# Tuning a minibinder against a polymerase beta nucleotidyltransferase domain

The target is a polymerase beta nucleotidyltransferase domain-containing protein from Synechococcales.

Target sequence, possibly a single domain of the protein: MTSFQDLRQRRHAQWLTELKQQIQAIVEREAKPPQQIYLFGSRARGDWDGLSDTDLLVVADSKGEADRWADQLLDGGLAQDVIGLDQEAWHNLPNHPSVIWRHVAREAQPLIEAGS

Starting minibinder sequence: NNLYQDEEMTPERMRRREQQARDLFKKYGVSEETQERFLRELRERLLKKPFLAGVIMEPLERRIKRLMQ

The predicted pose of the binder on its target:
Amino acid sequence: MTSFQDLRQRRHAQWLTELKQQIQAIVEREAKPPQQIYLFGSRARGDWDGLSDTDLLVVADSKGEADRWADQLLDGGLAQDVIGLDQEAWHNLPNHPSVIWRHVAREAQPLIEAGS
Amino acid sequence: NNLYQDEEMTPERMRRREQQARDLFKKYGVSEETQERFLRELRERLLKKPFLAGVIMEPLERRIKRLMQ
């Protein structure tokens, strides 16, 4: 008999697979992809429930590019909040004066698979 | 005005952010029902994640324009 932790982990993996597929479809609309899209918040930490938000963070070469990607993710219904950061802001996030933003930097999980 | 700074969400700051939305509702002629729903959601997000206040408000005009489509 499958444990509650096993069922919970399988649900998360399936949800994550579907999210990655939806993200890939959006990213493929343009020839130049964002540098990365990260999951953060409770779904990244593992303390999620069925009502938890999906929180996404986009890193791109410029703030404008990141914001355009964030708008597409919002329009696709993939997330309730999407943060657009340029490369410099992303690099500085682990040293942000706010402990909350430092947590975001540590918990972030990449959603664009490397090695394509 | 760093969009990623922490922000304590005082009642005064909440009223100011709600007023920004109300000004845009007037600009685009948004229905009262849609205004009430948008403001309820906006308040909930600002209270839940005050550190995202700048990020939530930055796309505000774009998001309100989308309500009119």

All structures and binding effects described here are computed predictions, and none has been measured.

## 1. Y4M and E58H

The binder's loop residue Y4 rests against target L85 and W101, with a backbone hydrogen bond to W101. Its E58, in helix 3, forms a salt bridge with target K63 but lies near the like-charged D67. True or false: with Y4M and E58H, the binder is predicted to bind less well than the starting design, our first baseline.

Prediction: False; it binds about as well, and the baseline stays.

Neither new side chain can be placed reliably, so contacts cannot explain the tie.

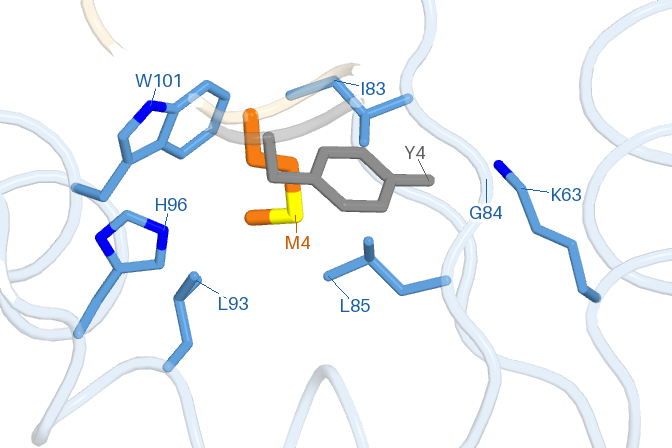
Y4M amid target K63, L85, H96 and W101, with the old side chain gray, the new one orange and target residues blue. Only one of the repeated predictions is pictured each time, with dashes for its possible hydrogen bonds; a bond that most other predictions lack is treated as absent in the text.

## 2. F51E and L52W

In the binder loop before helix 3, F51 lies against target I100 and W101, and L52 against target D81, I83 and W101. Would you expect the F51E, L52W mutant to bind more tightly or more loosely than the baseline?

Prediction: More loosely.

Its position on the target is uncertain. A charge facing hydrophobic side chains could be costly, as could crowding by tryptophan.

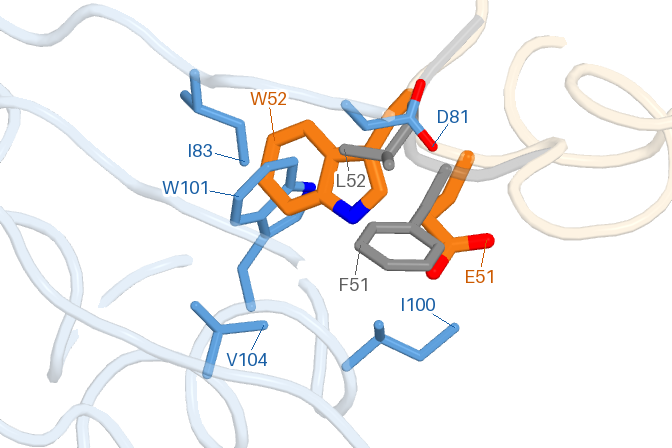
F51E and L52W, overlaid on the earlier pose, with target D81, I83, I100 and W101.

## 3. Y4E and K49H

Binder Y4 touches target L85 and W101, while the binder's loop residue K49 forms salt bridges with target D53, D55 and D81. Is predicted binding gained or reduced with Y4E and K49H?

Prediction: Reduced.

No dependable binding arrangement emerges. Histidine, shorter and mostly neutral, probably suits the aspartate cluster less than lysine does, though Y4E may contribute.

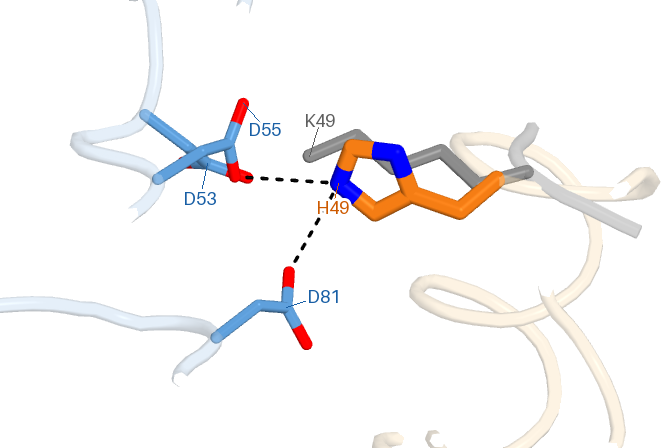
K49H beside target D53, D55 and D81.

## 4. E58K and R66V

On binder helix 3, E58 pairs with target K63 near D67, and R66 pairs with target D75. Does the E58K, R66V mutant gain or lose predicted affinity against the baseline?

Prediction: It loses affinity.

The new contacts are unresolved. Lysine might attract target D67 but repel K63, and valine cannot form a salt bridge, so either mutation could be responsible.

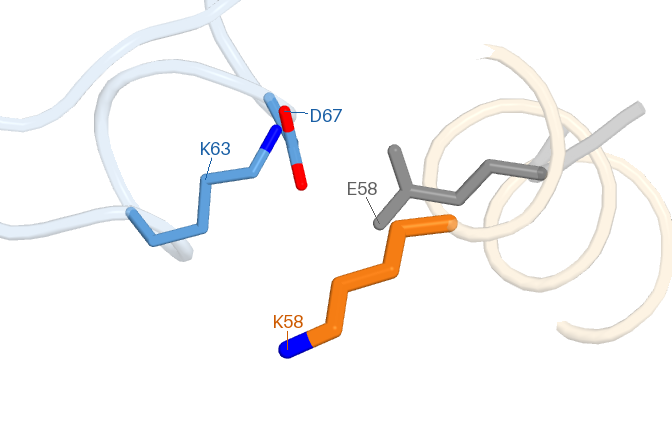
E58K near target K63 and D67.

## 5. P59H

Binder P59, in helix 3, has no lasting contact with the target. Is the P59H version expected to be a better binder than the baseline?

Prediction: Yes, by a wide margin. This mutant becomes the baseline.

H59 now leans against target L74. The added contact probably helps, and removing proline, which cannot donate a backbone hydrogen bond, may also steady the helix.

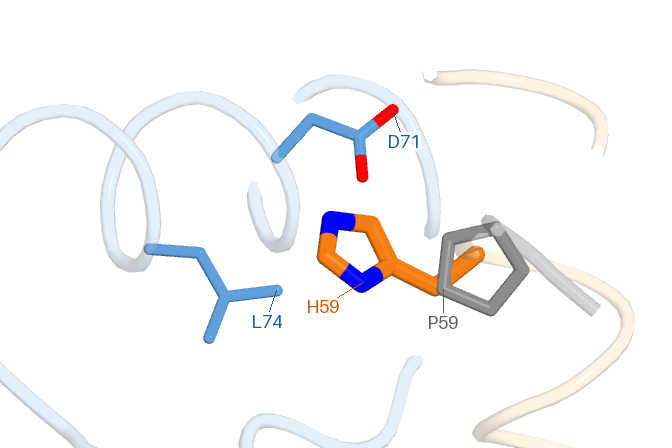
P59H with target D71 and L74.

## 6. F51L and E58W

The ring of binder F51 meets target I100 and W101, and binder E58 pairs with target K63. True or false: with F51L and E58W, predicted binding falls below that of the new baseline.

Prediction: True; it binds far less well.

The mutant cannot be positioned with confidence. Leucine may cover the hydrophobic patch less fully, and tryptophan may be too bulky for its site, but their effects cannot be separated.

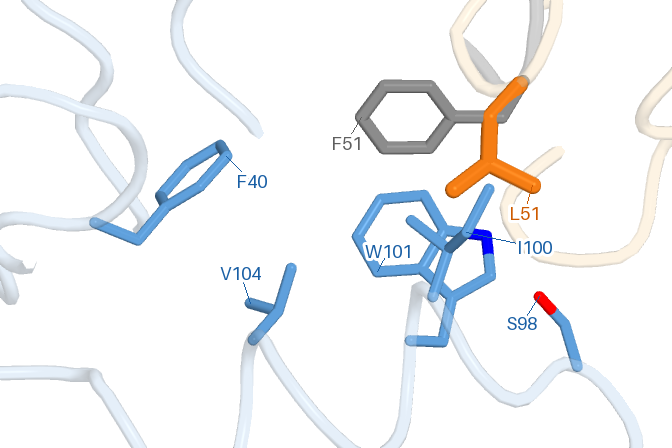
F51L among target F40, I100, W101 and V104.

## 7. N1Q and Q5E

In the binder's N-terminal loop, N1 has no regular partner and Q5 touches target P97. Would you expect tighter or looser binding with N1Q and Q5E?

Prediction: Neither; it binds about as well, and the mutations are not kept.

Neither Q1 nor E5 holds on to the target, which suggests that the contact between position 5 and target P97 is dispensable.

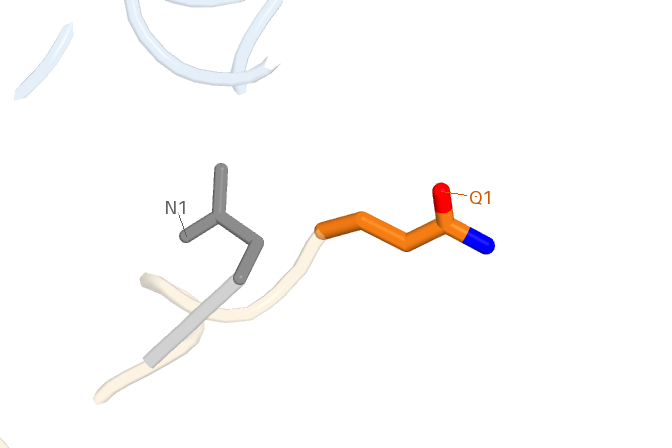
N1Q, with the old binder overlaid on the new pose and no target residue close enough to draw.

## 8. K48R and F51P

Binder K48, in helix 2, forms a salt bridge with target D53, and binder F51 covers target I100 and W101. Do K48R and F51P increase or reduce predicted binding?

Prediction: They reduce it.

R48 pairs with target D53 and D81 and touches Q80, while binder K49 loses its own bridge to D81. P51 only grazes target I100 and W101. Arginine seems to take over its neighbor's partner, which may do little to offset the lost aromatic contact.

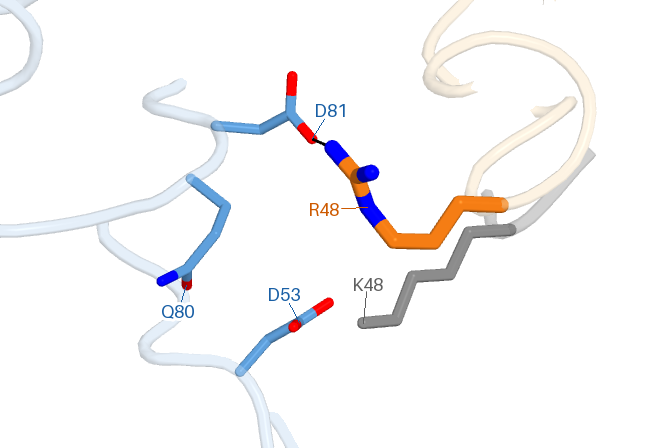
K48R beside target D53, Q80 and D81.

## 9. N2E and F51P

In the baseline, the binder's loop residue N2 touches target K63, and its F51 sits against target I100 and W101. Is the N2E, F51P mutant expected to gain or lose affinity?

Prediction: It loses a great deal.

No reliable pose is found. Each mutant lacking F51 has fared worse, which points to a need for the ring, although each also carries another mutation.

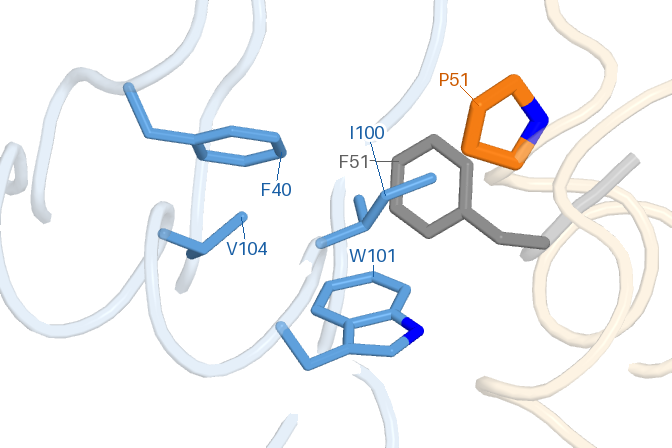
F51P with target F40, I100, W101 and V104.

## 10. E7Y and E58F

The binder's loop residue E7 has no steady partner, whereas its E58 bridges to target K63. Do E7Y and E58F make a better predicted binder than the baseline?

Prediction: No, a much poorer one.

The placement is too uncertain to show new contacts. A nonpolar ring may be ill suited to the charged surface at target K63 and D67, though E7Y could also matter.

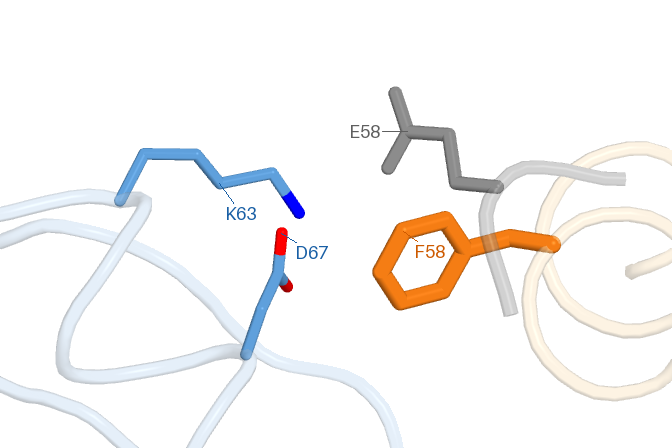
E58F near target K63 and D67.

## 11. Q5M and E58Y

Binder Q5 touches target P97, and binder E58 pairs with target K63 close to D67. True or false: with Q5M and E58Y, the binder no longer matches the baseline's predicted binding.

Prediction: True; it binds less well.

M5 just brushes target W101. Y58 lies against target K63 and D67 and hydrogen-bonds to the latter. Binder Y4 gains contact with target H96 and W101, and binder R45 gains a hydrogen bond to the backbone of target Q80. However, the salt bridges from binder E58 to target K63 and from binder R62 to target D67 are gone, perhaps outweighing these additions.

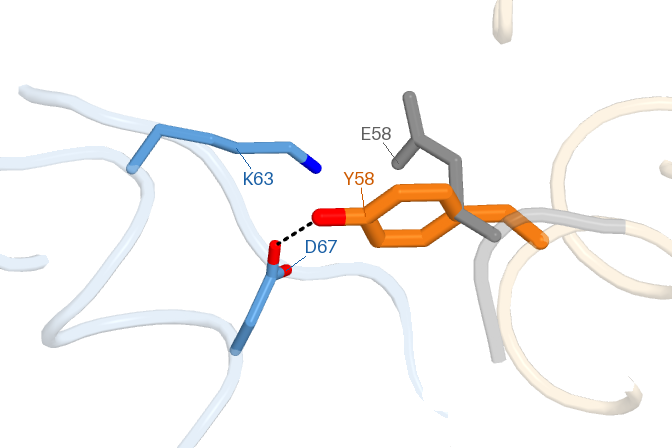
E58Y with target K63 and D67.

## 12. R62E and R66M

Along binder helix 3, R62 forms salt bridges with target D67 and D71, and R66 with target D71 and D75. Would you expect the R62E, R66M mutant to hold the target more tightly or more loosely?

Prediction: Far more loosely.

It has no well-defined pose. Reversing one positive charge and removing the other probably turns attraction to this acidic target helix into repulsion.

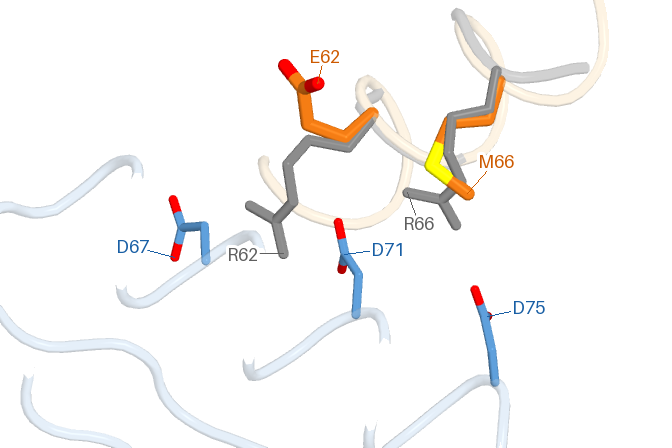
R62E and R66M, overlaid on the earlier pose, with target D67, D71 and D75.

## 13. Q5P and R15K

Binder Q5 rests on target P97, while binder R15, in helix 1, makes no consistent target contact. Is predicted binding gained or reduced with Q5P and R15K?

Prediction: Gained. Both mutations join P59H in the baseline.

Neither new residue steadily touches the target, so contacts do not explain the gain. Proline might stiffen the N-terminal loop, but neither mutation can be credited alone.

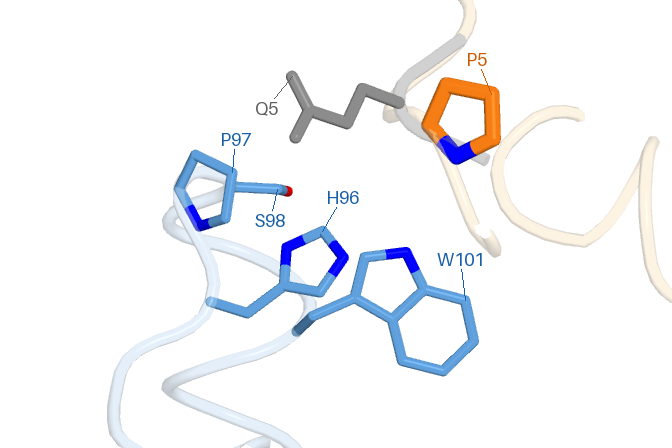
Q5P near target H96, P97, S98 and W101.

## 14. R45E

Binder R45, in helix 2, forms a salt bridge with target D81. Does the R45E mutant gain or lose predicted affinity?

Prediction: It loses affinity sharply.

E45 cannot be placed reliably, but this mutation stands alone, so the loss belongs to it. The likely cause is a negative charge facing target D81 where a positive one was.

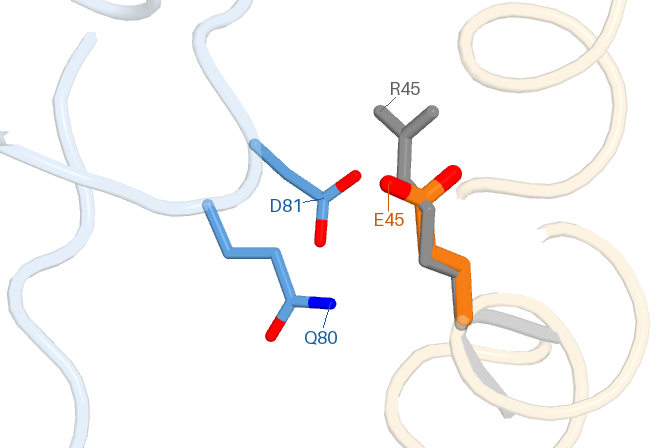
R45E, overlaid on the earlier pose, beside target Q80 and D81.

## 15. E44D and L47I

E44 and L47 sit in binder helix 2, neither in regular contact with the target. Is the E44D, L47I version expected to bind better than the baseline?

Prediction: Yes, it is the better binder, and both mutations are carried forward.

D44 and I47 also lack steady target partners, leaving the gain unexplained by contacts. One or both might subtly adjust the helix that presents binder R45 and K48.

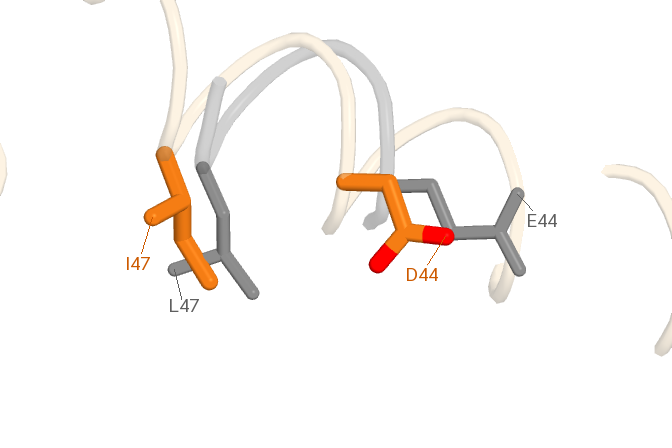
E44D and L47I, with no target residue near enough to show.

## 16. R45L and K48Y

From binder helix 2, R45 pairs with target D81 and K48 with target D53. True or false: R45L and K48Y leave predicted binding weaker than the baseline's.

Prediction: True; it is much weaker.

How this mutant sits is unclear. Neither replacement can form a salt bridge, suggesting that removing positive charge here is costly even without reversing it.

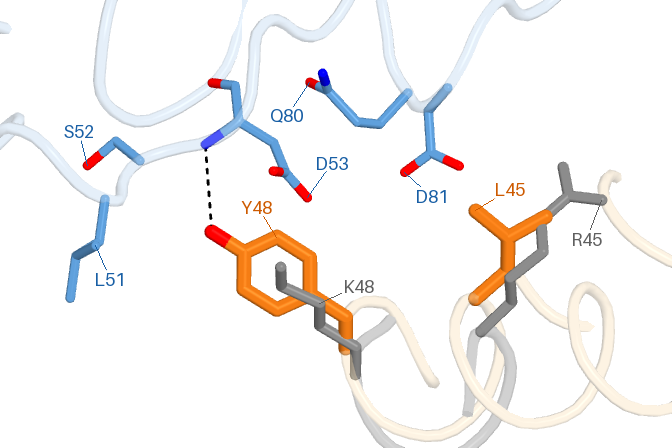
R45L and K48Y with target D53, Q80 and D81.

## 17. M57I

Binder M57, in helix 3, has no persistent target contact. Would you expect M57I to tighten or loosen binding?

Prediction: It loosens binding.

I57 has no steady target contact either, but the binder's N-terminal loop changes partners. L3 now touches target L85 and W101, while Y4 loses its hydrogen bond to target K63 and its packing against W101. The β-branched isoleucine may alter the binder's internal packing and so disturb that loop.

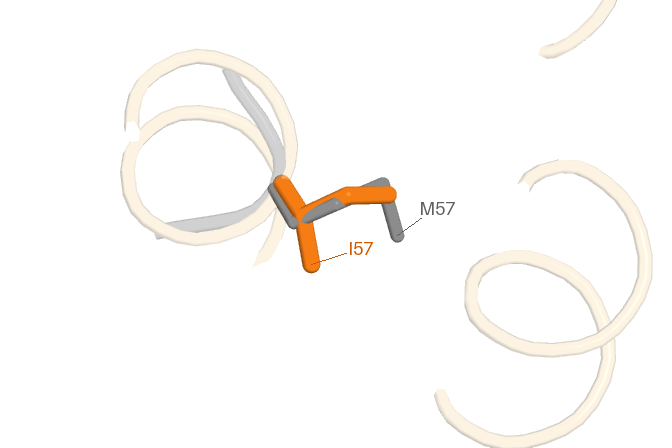
M57I, with no target residue within drawing range.

## 18. D6Q and E58W

The binder's loop residue D6 touches and hydrogen-bonds to target S98, and its E58 pairs with target K63. Is predicted binding gained or reduced with D6Q and E58W?

Prediction: Greatly reduced.

The binder shifts on the target. Q6 has no steady partner, and W58 settles against target A70 and D71. Binder R45 and H59 gain hydrogen bonds to the target backbone at Q80 and V82, respectively. Meanwhile, binder Y4 loses its hydrogen bond to target K63, and binder R62 lets go of target D67. Either mutation could drive the shift, and the new contacts apparently fail to replace the old.

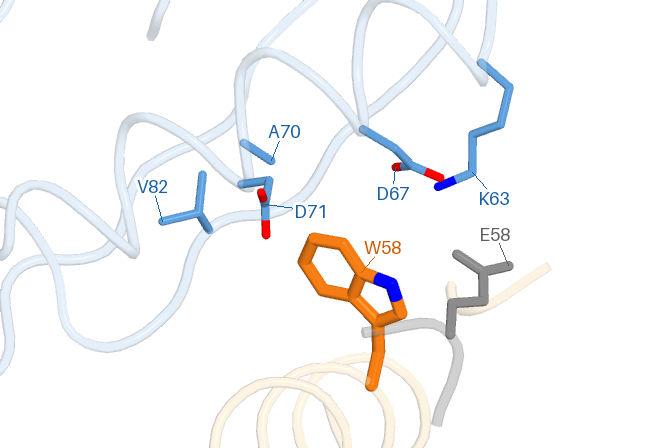
E58W among target K63, D67, A70, D71 and V82.

## The resulting design

The best design carries Q5P, R15K, E44D, L47I and P59H. It is predicted to bind far better than the start, and its interface is modelled with confidence.

Final sequence: NNLYPDEEMTPERMKRREQQARDLFKKYGVSEETQERFLRELRDRLIKKPFLAGVIMEHLERRIKRLMQ

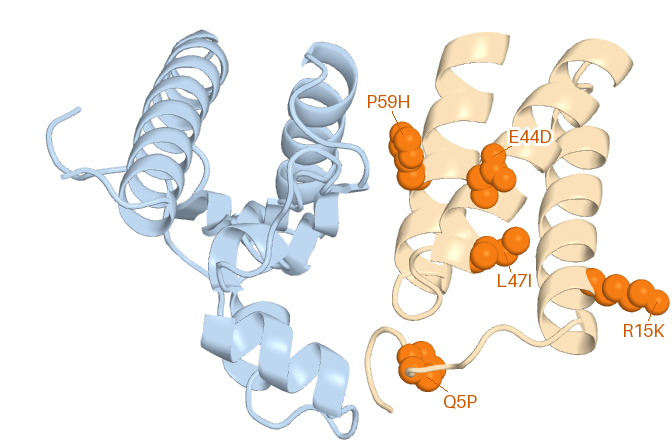
The final complex, with the target pale blue, the binder pale orange and side chains that differ from the start as orange spheres.

## What this target wants from a binder

The predictions favor positive side chains facing the target's acidic patches. Binder R45, K48 and K49 meet the cluster of target D53, D55 and D81, while binder R62 and R66 meet target D67, D71 and D75. The evidence is most direct for R45, the only one of these mutated alone.

They also favor hydrophobic side chains between those groups: an aromatic ring at binder position 51 against target I100 and W101, and the binder's aliphatic L52 and untested V55 against target I83. At binder position 59, histidine, which reaches target L74, is strongly preferred to proline. In the binder's N-terminal loop, Y4 and D6 supply packing and hydrogen bonds to target K63, W101 and S98.

The predictions argue against removing or reversing the positive charges, replacing F51, or putting isoleucine at binder position 57. Mutants with phenylalanine, tyrosine or tryptophan at position 58 all fare worse, though always alongside another mutation. Glutamate is the safer choice there, but the tie with Y4M and E58H suggests that neither it nor Y4 is indispensable. Positions without steady target contacts also deserve attention, since even conservative changes there can move predicted binding in either direction.